Minibinder design against a Verrucomicrobiota acylphosphatase

The target is an acylphosphatase from Verrucomicrobiota, possibly one domain of the full protein. The site spans two helices, the strands beside them and their connecting loops. The binder is a 94-residue minibinder.

Target sequence: MKAVQVFYEGRVQGVGFRYSVRQIAKGFNVTGWVRNLADGRVELQVSGEAEEVSAFLEGIRQSDLGSLIKKESENALATPPDSRCATGGGFGRDQSARQQ

Starting binder sequence: QIFESNLDENDPNAVRFPSSKEKQVRLRQKPIEVDGKKAYKLHVFYIENGKTVAIWDVIFSKKIPSKELFELRMKGRHLSPEELKALLEKLKNQ

Computed backbone of the complex, before any changes:
């Protein structure tokens, strides 16, 4: 499992960036959230298997959003083993989306 | 560097994923060997409303580049499972 926080700078607010990120996430086995910050940046936090997280972040860069991003800053997150329960459910796979 | 998530559950500026109401296409490509030759198995998961509604495999002779996998994931959400199956079968013969 890998969890990262990413900050995006550029033309990233008021352009449907957050909803485009949600649409892209549909193609990957990842969980997380994306939000606008008061300083004009977008913050993404995402977790999943390392290959899925890396593929997801590359998918964002290769999408139409890529031309809107002027700077991307990535930080590692501390993740409890397979749980986000302390925060009331911001992350986490709470059902059968995970087979086998 | 380690950061904790403090996202408010009701934050109106936040968009969460996955959503149980959305269609998802997940594609996992793994190298395999078929009769001594290198091949690539594409596991396909078609998900609606948090439920897996179709699962199947397609075998390719060539690795699908990450950009094309991304495009297939995005395109596949606008196809039925049967249409997506037909598309992938056509692609594996190229």
């Amino acid at each position: 499992m890998k969890a990262v926080q990413v900050f995006y700078e550029g033309r990233v607010q008021g352009v449907g960036f957050r909803y485009s990120v949600r649409q892209i996430a549909k193609g990957f086995n990842v969980t997380g959230w994306v939000r606008n910050l008061a300083d004009g940046r977008v913050e993404l936090q995402v977790s999943g298997e390392a290959e899925e997280v890396s593929a997801f972040l590359e998918g964002i860069r290769q999408s139409d959003l890529g031309s809107l991003i002027k700077k991307e800053s990535e930080n590692a997150l501390a993740t409890p083993p397979d749980s986000r329960c302390a925060t009331g459910g911001g992350f986490g796979r709470d059902q059968s989306a995970r087979q086998q | 560097q380690i950061f904790e998530s403090n996202l408010d559950e009701n934050d109106p500026n936040a968009v969460r994923f996955p959503s149980s109401k959305e269609k998802q296409v997940r594609l996992r490509q793994k190298p395999i060997e078929v009769d001594g030759k290198k091949a690539y198995k594409l596991h396909v998961f078609y998900i609606e409303n948090g439920k897996t509604v179709a699962i199947w495999d397609v075998i390719f002779s060539k690795k699908i580049p990450s950009k094309e996998l991304f495009e297939l994931r995005m395109k596949g959400r606008h196809l039925s499972p049967e249409e997506l199956k037909a598309l992938l079968e056509k692609l594996k013969n190229q």

Structures and outcomes alike are computed, so each statement about binding is a prediction from a modeled interface. Each step makes one or more replacements in the template, meaning the best design so far. Residues belong to the binder unless marked as the target's. The first template is the starting design, for which modeling finds no reliable docking position.

The first step assesses F3->L, which exchanges an aromatic loop residue, with no known target partner, for a smaller aliphatic one. The variant is predicted to perform like the template, and it is not kept. Its position on the target remains uncertain, so no contacts can be assigned to the leucine.

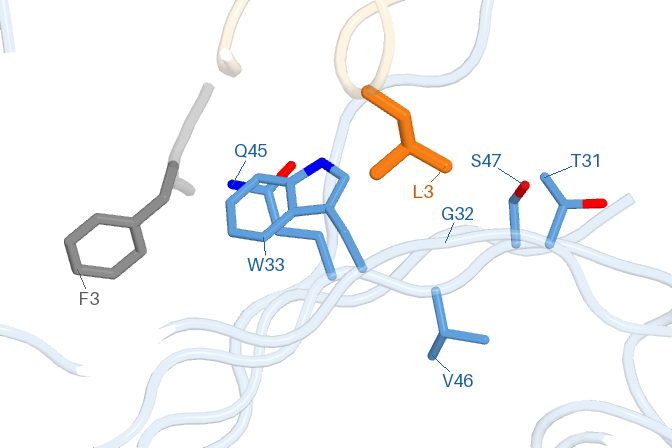
F3->L near target T31, G32 and W33, with the old binder overlaid on the new pose; in close-ups the old side chain is gray, the new one orange and target residues blue. Each close-up shows one of several predicted models, with close polar atoms joined by dashes; the text goes by what most predictions agree on, which may be fewer bonds.

R73->N replaces a long, positive side chain in the first helix, also without assigned contacts, with a short neutral amide. Predicted affinity is about the same, and the template stays. Removing this charge does not settle the binder on the target.

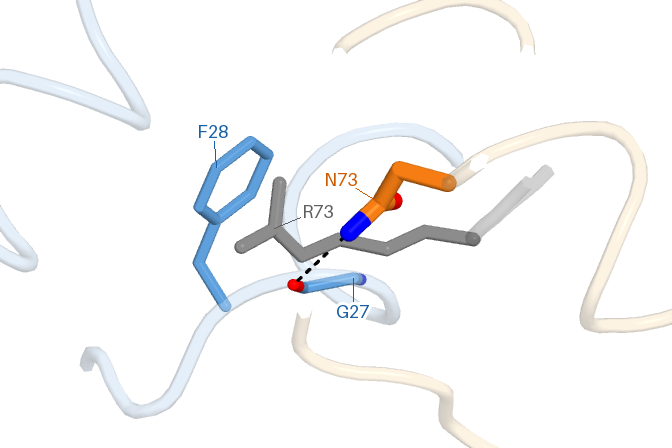
R73->N with target G27 and F28.

Next come S5->K and N13->D in loops, Q24->V in the second strand and R77->K in the first helix. None of the old residues has an established partner. Predicted binding holds, and the set is left behind. With no dependable pose before or after, this says little about what these positions would need in a formed interface.

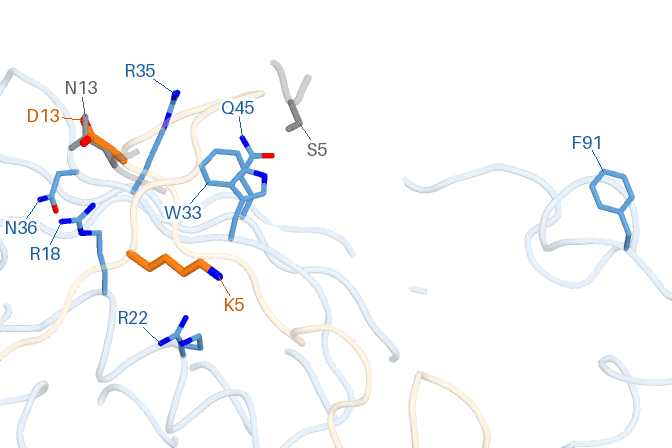
N13->D and S5->K with target residues including R18, W33, R35 and N36.

E4->I turns an acidic loop residue, whose contacts are unknown, into a branched hydrophobic one. The prediction is an equivalent binder, and the template is unchanged. The added nonpolar surface produces no reliable docking position.

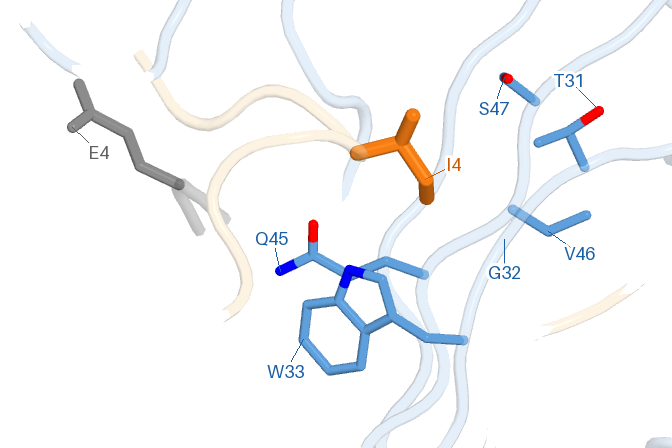
E4->I near target W33, Q45 and V46, with the old binder overlaid on the new pose.

F17->M puts a flexible thioether in place of a rigid ring in the first strand, where no contact is yet established. The variant is expected to bind less strongly and is dropped. Neither version docks reliably, so contacts cannot explain the loss, though the ring's size and rigidity may matter.

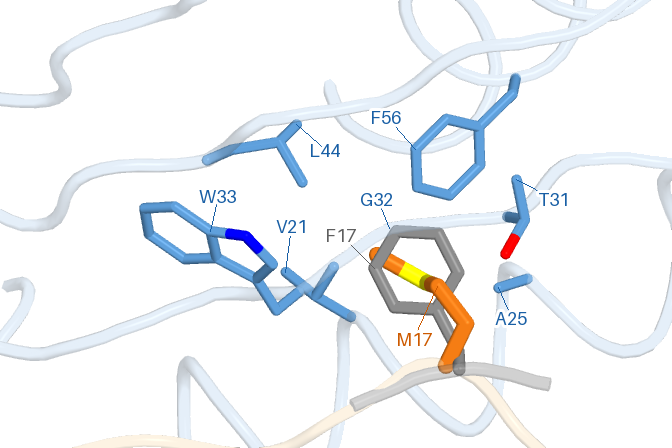
F17->M with target residues including V21, A25, L44 and F56.

The following step assesses I2->E and S5->K in the N-terminal loop together with M74->K in the first helix, adding charges at positions with no assigned partners. The variant is predicted to match the template, which stays. The binder still has no settled place on the target.

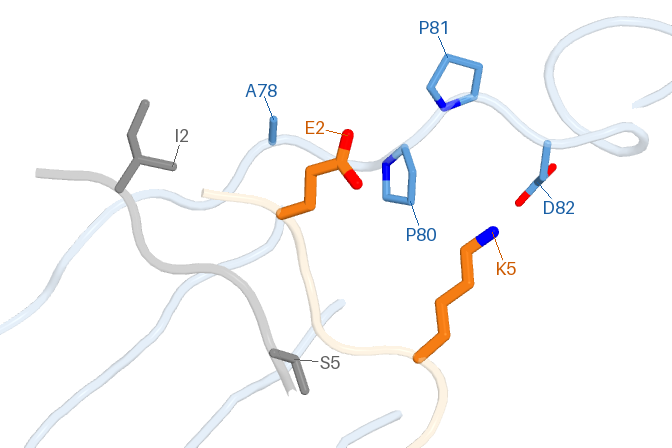
I2->E and S5->K near target A78, P80, P81 and D82, with the old binder overlaid on the new pose.

F70->R swaps an aromatic residue of the first helix, again without known contacts, for a positive one. Modeled affinity is roughly retained, and the replacement is not adopted. Docking remains unresolved, so the tie is weak evidence that an interface would tolerate charge here.

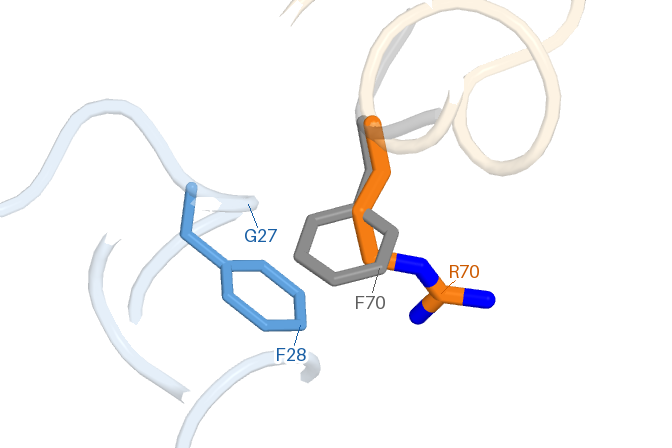
F70->R near target G27 and F28, with the old binder overlaid on the new pose.

Next are A14->L in the first strand, K23->P in the loop before the second strand and S66->P in the first helix. None of the old residues has a defined contact. Predicted binding improves greatly, and this variant becomes the template. The binder now docks in a well-defined position: L14 lies against target W33 and R35, P23 grazes target K26, and P66 rests on target E58 and Q62. Leucine plausibly covers the tryptophan ring and the arginine's aliphatic stem better than alanine can, while the prolines may stiffen the backbone in a suitable shape. The replacements come together, so none can take the credit alone.

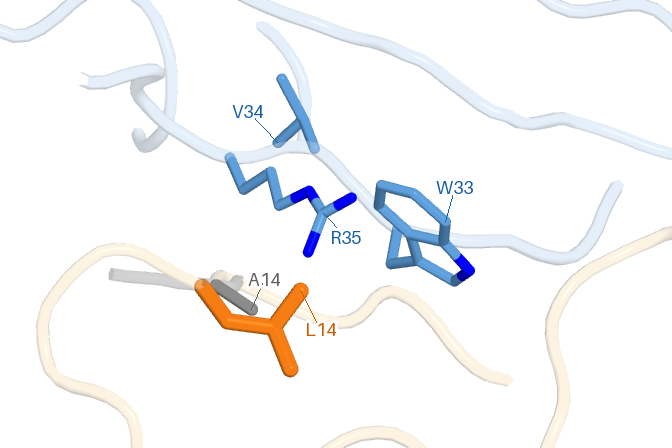
A14->L with target W33, V34 and R35.

F3->P replaces a loop phenylalanine that now brushes target P80. The predicted verdict is an equivalent binder, and F3 stays. Proline makes no lasting contact with the target, which suggests that the ring's light touch contributes little.

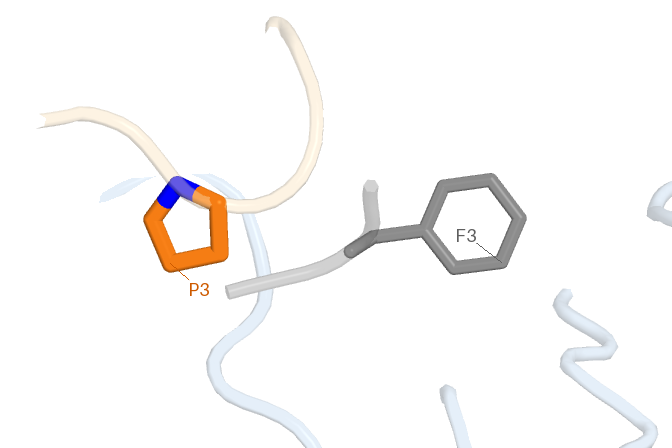
F3->P, with the old binder overlaid on the new pose and no target residue close enough to be drawn.

Q24->G removes a second-strand side chain that hydrogen-bonds to the backbone of target K26 and F28 and lies against target G27 and F28. The variant is expected to bind far less strongly and is discarded. It no longer docks reliably. The glutamine amide probably anchors the binder where the target helix ends and exposes backbone groups; glycine cannot reach them and may also loosen the strand. The earlier tie involving Q24->V arose when there was no defined interface to lose.

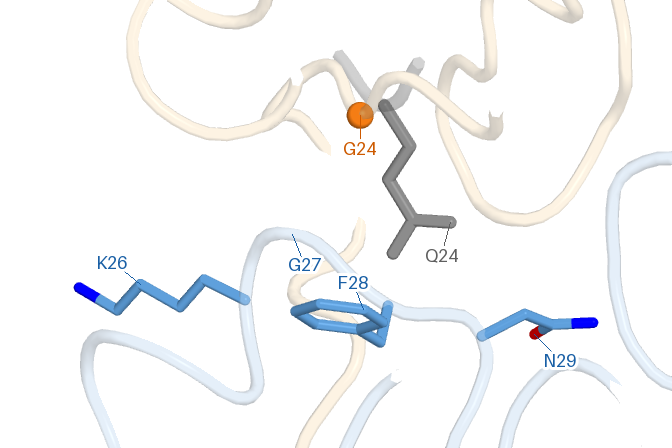
Q24->G near target K26, G27, F28 and N29, with the variant overlaid on the earlier design's pose.

R26->Y is assessed next, at a second-strand arginine that leans on target E52 and forms a salt bridge with it. The variant is predicted to fall far below the template and is not kept. The defined pose disappears. The likely cause is that tyrosine, although large and able to hydrogen-bond, offers no positive charge to this acidic patch.

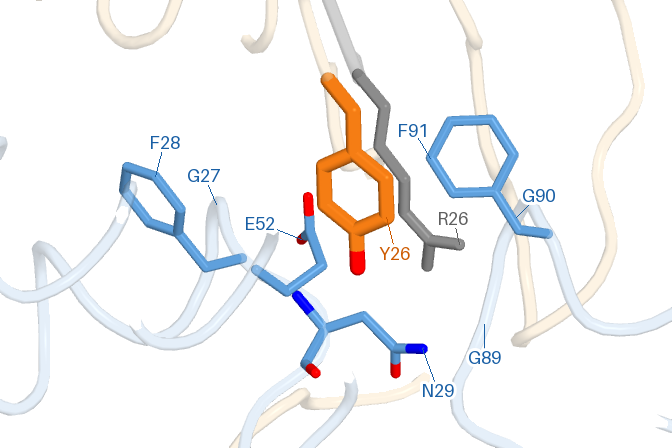
R26->Y near target F28, N29 and E52, with the variant overlaid on the earlier design's pose.

Q1->A shortens the N-terminal residue, which has no persistent contact with the target. Predicted affinity is about level, so the template stands. The alanine just reaches target L77, apparently too lightly to matter.

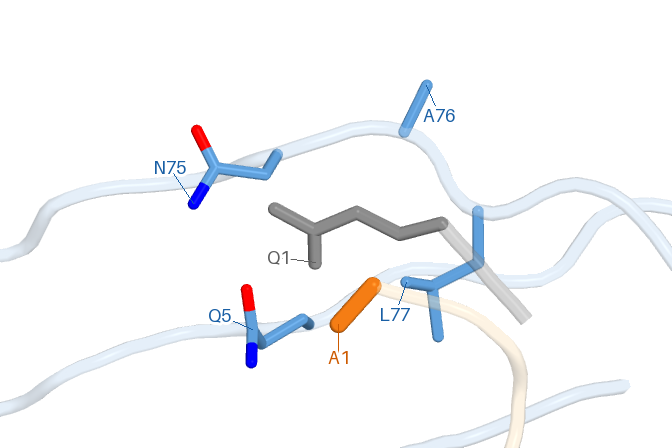
Q1->A with target Q5, N75, A76 and L77.

N13->D, R16->K, S20->A and Q24->A come as a set. In its loop, N13 sits against target N36 and uses its backbone to hydrogen-bond with target R18 and the N36 backbone. R16, in the first strand, skims target R22, G32 and W33. The loop residue S20 and the strand residue Q24 both hydrogen-bond to the backbone of target K26, and Q24 also to that of target F28. Predicted binding worsens sharply, and the set is dropped. No reliable pose remains. Alanine can make neither side chain's hydrogen bonds, a plausible cause that agrees with Q24->G, but the individual effects cannot be separated.

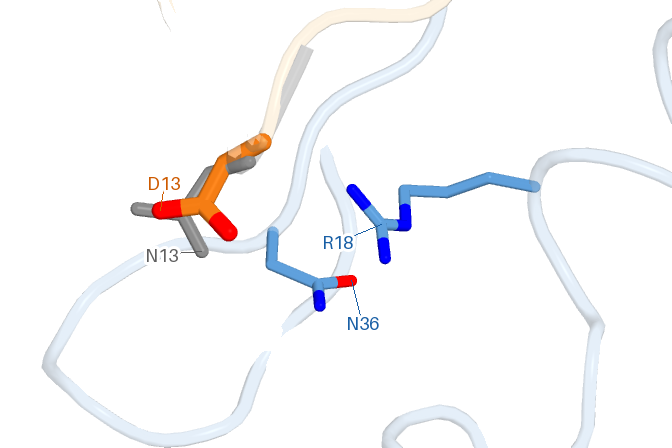
N13->D with target R18 and N36.

Another set joins I2->F, E4->F and L7->K in the N-terminal loop with F70->D in the first helix. I2 lightly touches target Q45, L77 and A78, E4 has no regular partner, and L7 lies on target W33. F70 nestles among target I24, F28, G59, Q62 and S63. The prediction is a severely impaired binder, and the template stays. Docking becomes uncertain again. Placing charges at positions 7 and 70, both against largely nonpolar surfaces, probably costs the most, though neither is tested alone on this template.

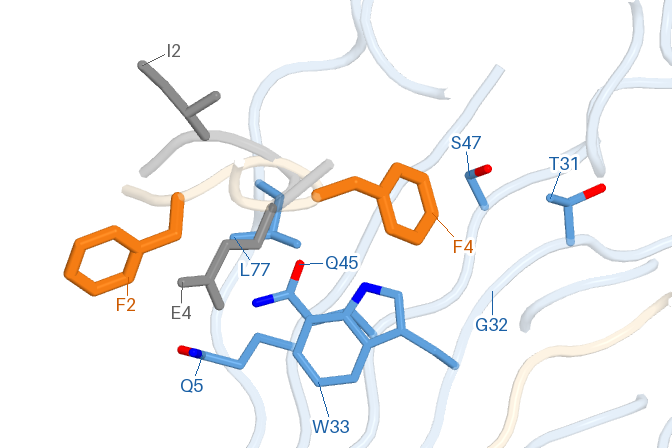
E4->F and I2->F with target residues including W33, Q45 and L77.

E4->G, S5->G, N6->P and S19->K all fall in loops. The first three old residues have no sustained target contact, while S19 grazes target V30 and T31. The variant is expected to bind more strongly, and it becomes the template. G4 and P6 remain clear of the target, G5 brushes target R35, and K19 lightly touches target N29, V30 and T31. Elsewhere, the F17 backbone gains a hydrogen bond to target T31, and M74 settles against target I24. Since the new residues touch so little, the gain may be indirect, with altered loops letting the binder seat better.

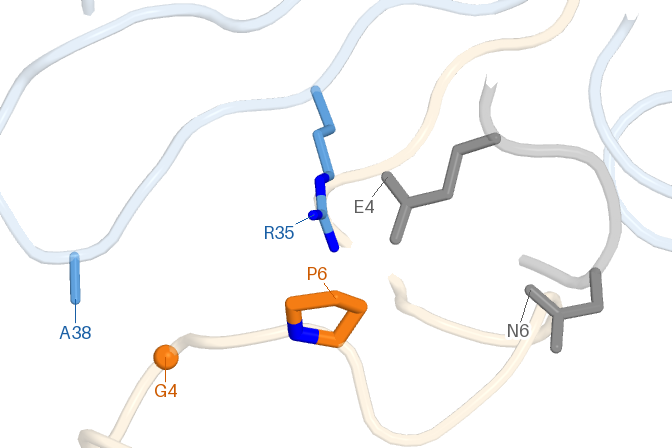
E4->G and N6->P near target R35 and A38, with the old binder overlaid on the new pose.

The next step assesses the loop replacements F3->L and E22->F with R26->V in the second strand and R73->E in the first helix. F3 has no stable contact in this template, and E22 only skims target K26. R26 forms salt bridges with target E49 and E52. R73 also pairs with target E52, lies on target F28 and hydrogen-bonds to the backbone of target G27. The variant is predicted to perform far worse than the template and is discarded. It has no dependable pose. Losing both arginines and adding a negative charge near the target glutamates is the likely reason, consistent with R26->Y, although this set does not isolate R73.

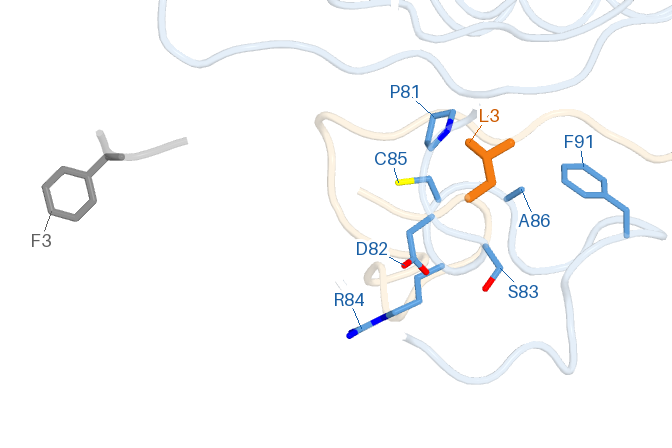
F3->L near target P81, D82, S83 and R84, with the variant overlaid on the earlier design's pose.

R77->M replaces an arginine of the first helix that rests against target K26. Predicted affinity improves, and the replacement is carried forward. Methionine keeps that contact and extends it to target G27, while the F17 backbone bond to target T31 and the packing of Q24 on target N29 are lost. A neutral, flexible chain can probably cover the lysine's aliphatic stem without repelling its charge, which would also fit the lack of gain in the earlier set containing R77->K.

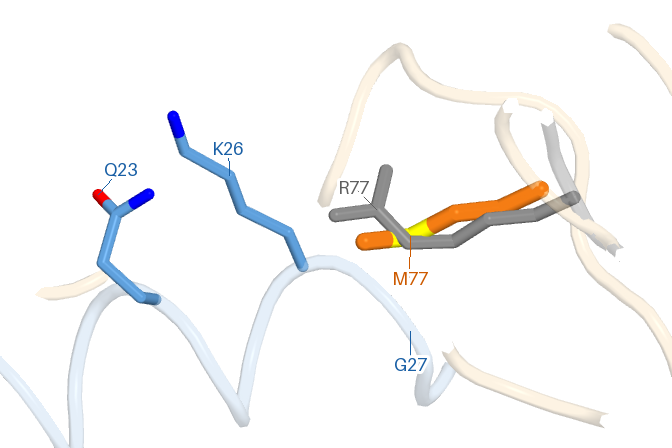
R77->M with target Q23, K26 and G27.

This variant is the best design overall, with a confidently modeled interface and predicted binding far better than the start's. It carries E4->G, S5->G, N6->P, A14->L, S19->K, K23->P, S66->P and R77->M.

Final binder sequence: QIFGGPLDENDPNLVRFPKSKEPQVRLRQKPIEVDGKKAYKLHVFYIENGKTVAIWDVIFSKKIPPKELFELRMKGMHLSPEELKALLEKLKNQ

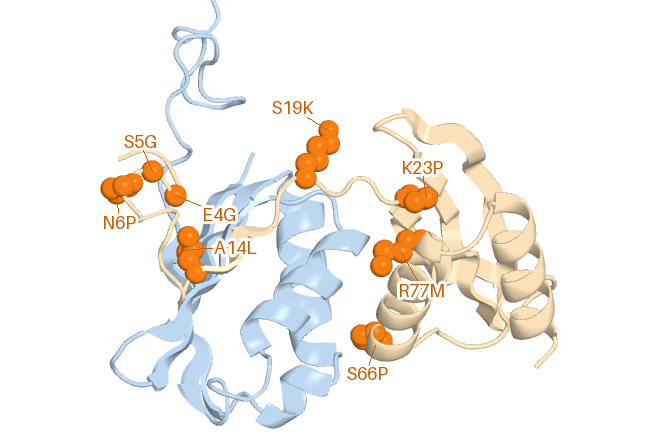
The final complex, with the target pale blue, the binder pale orange and side chains that differ from the start as orange spheres.

The predictions favor a binder that lays its first strand along the target's strand, with the backbones of N13, V15 and F17 hydrogen-bonded to those of target N36, V34 and G32. Hydrophobic side chains flank this pairing. L7 and L14 cover target W33, V15 meets target R18, Y19 and R22, and F17 fills a pocket lined by target A25, V30, L44, V46 and F56. Position 17 appears to prefer the aromatic ring to methionine.

Where the target helix ends, at its residues K26 to N29, the models favor polar side chains that reach the backbone: S20 and especially Q24. The target's acidic E49, E51 and E52 call for positive partners, supplied by R26, R28 and R73, with the clearest evidence for R26. The binder's first helix contributes nonpolar packing, with P66 on target Q62, F70 and M74 on the patch around target I24, and neutral M77 beside target K26.

The predictions argue against removing the Q24 side chain, losing the charge at position 26, or placing arginine at position 77. Less certainly, because the evidence comes from combined replacements, they disfavor charges at positions 7 and 70 and an acid at position 73. Positions 1 and 3 appear to matter little.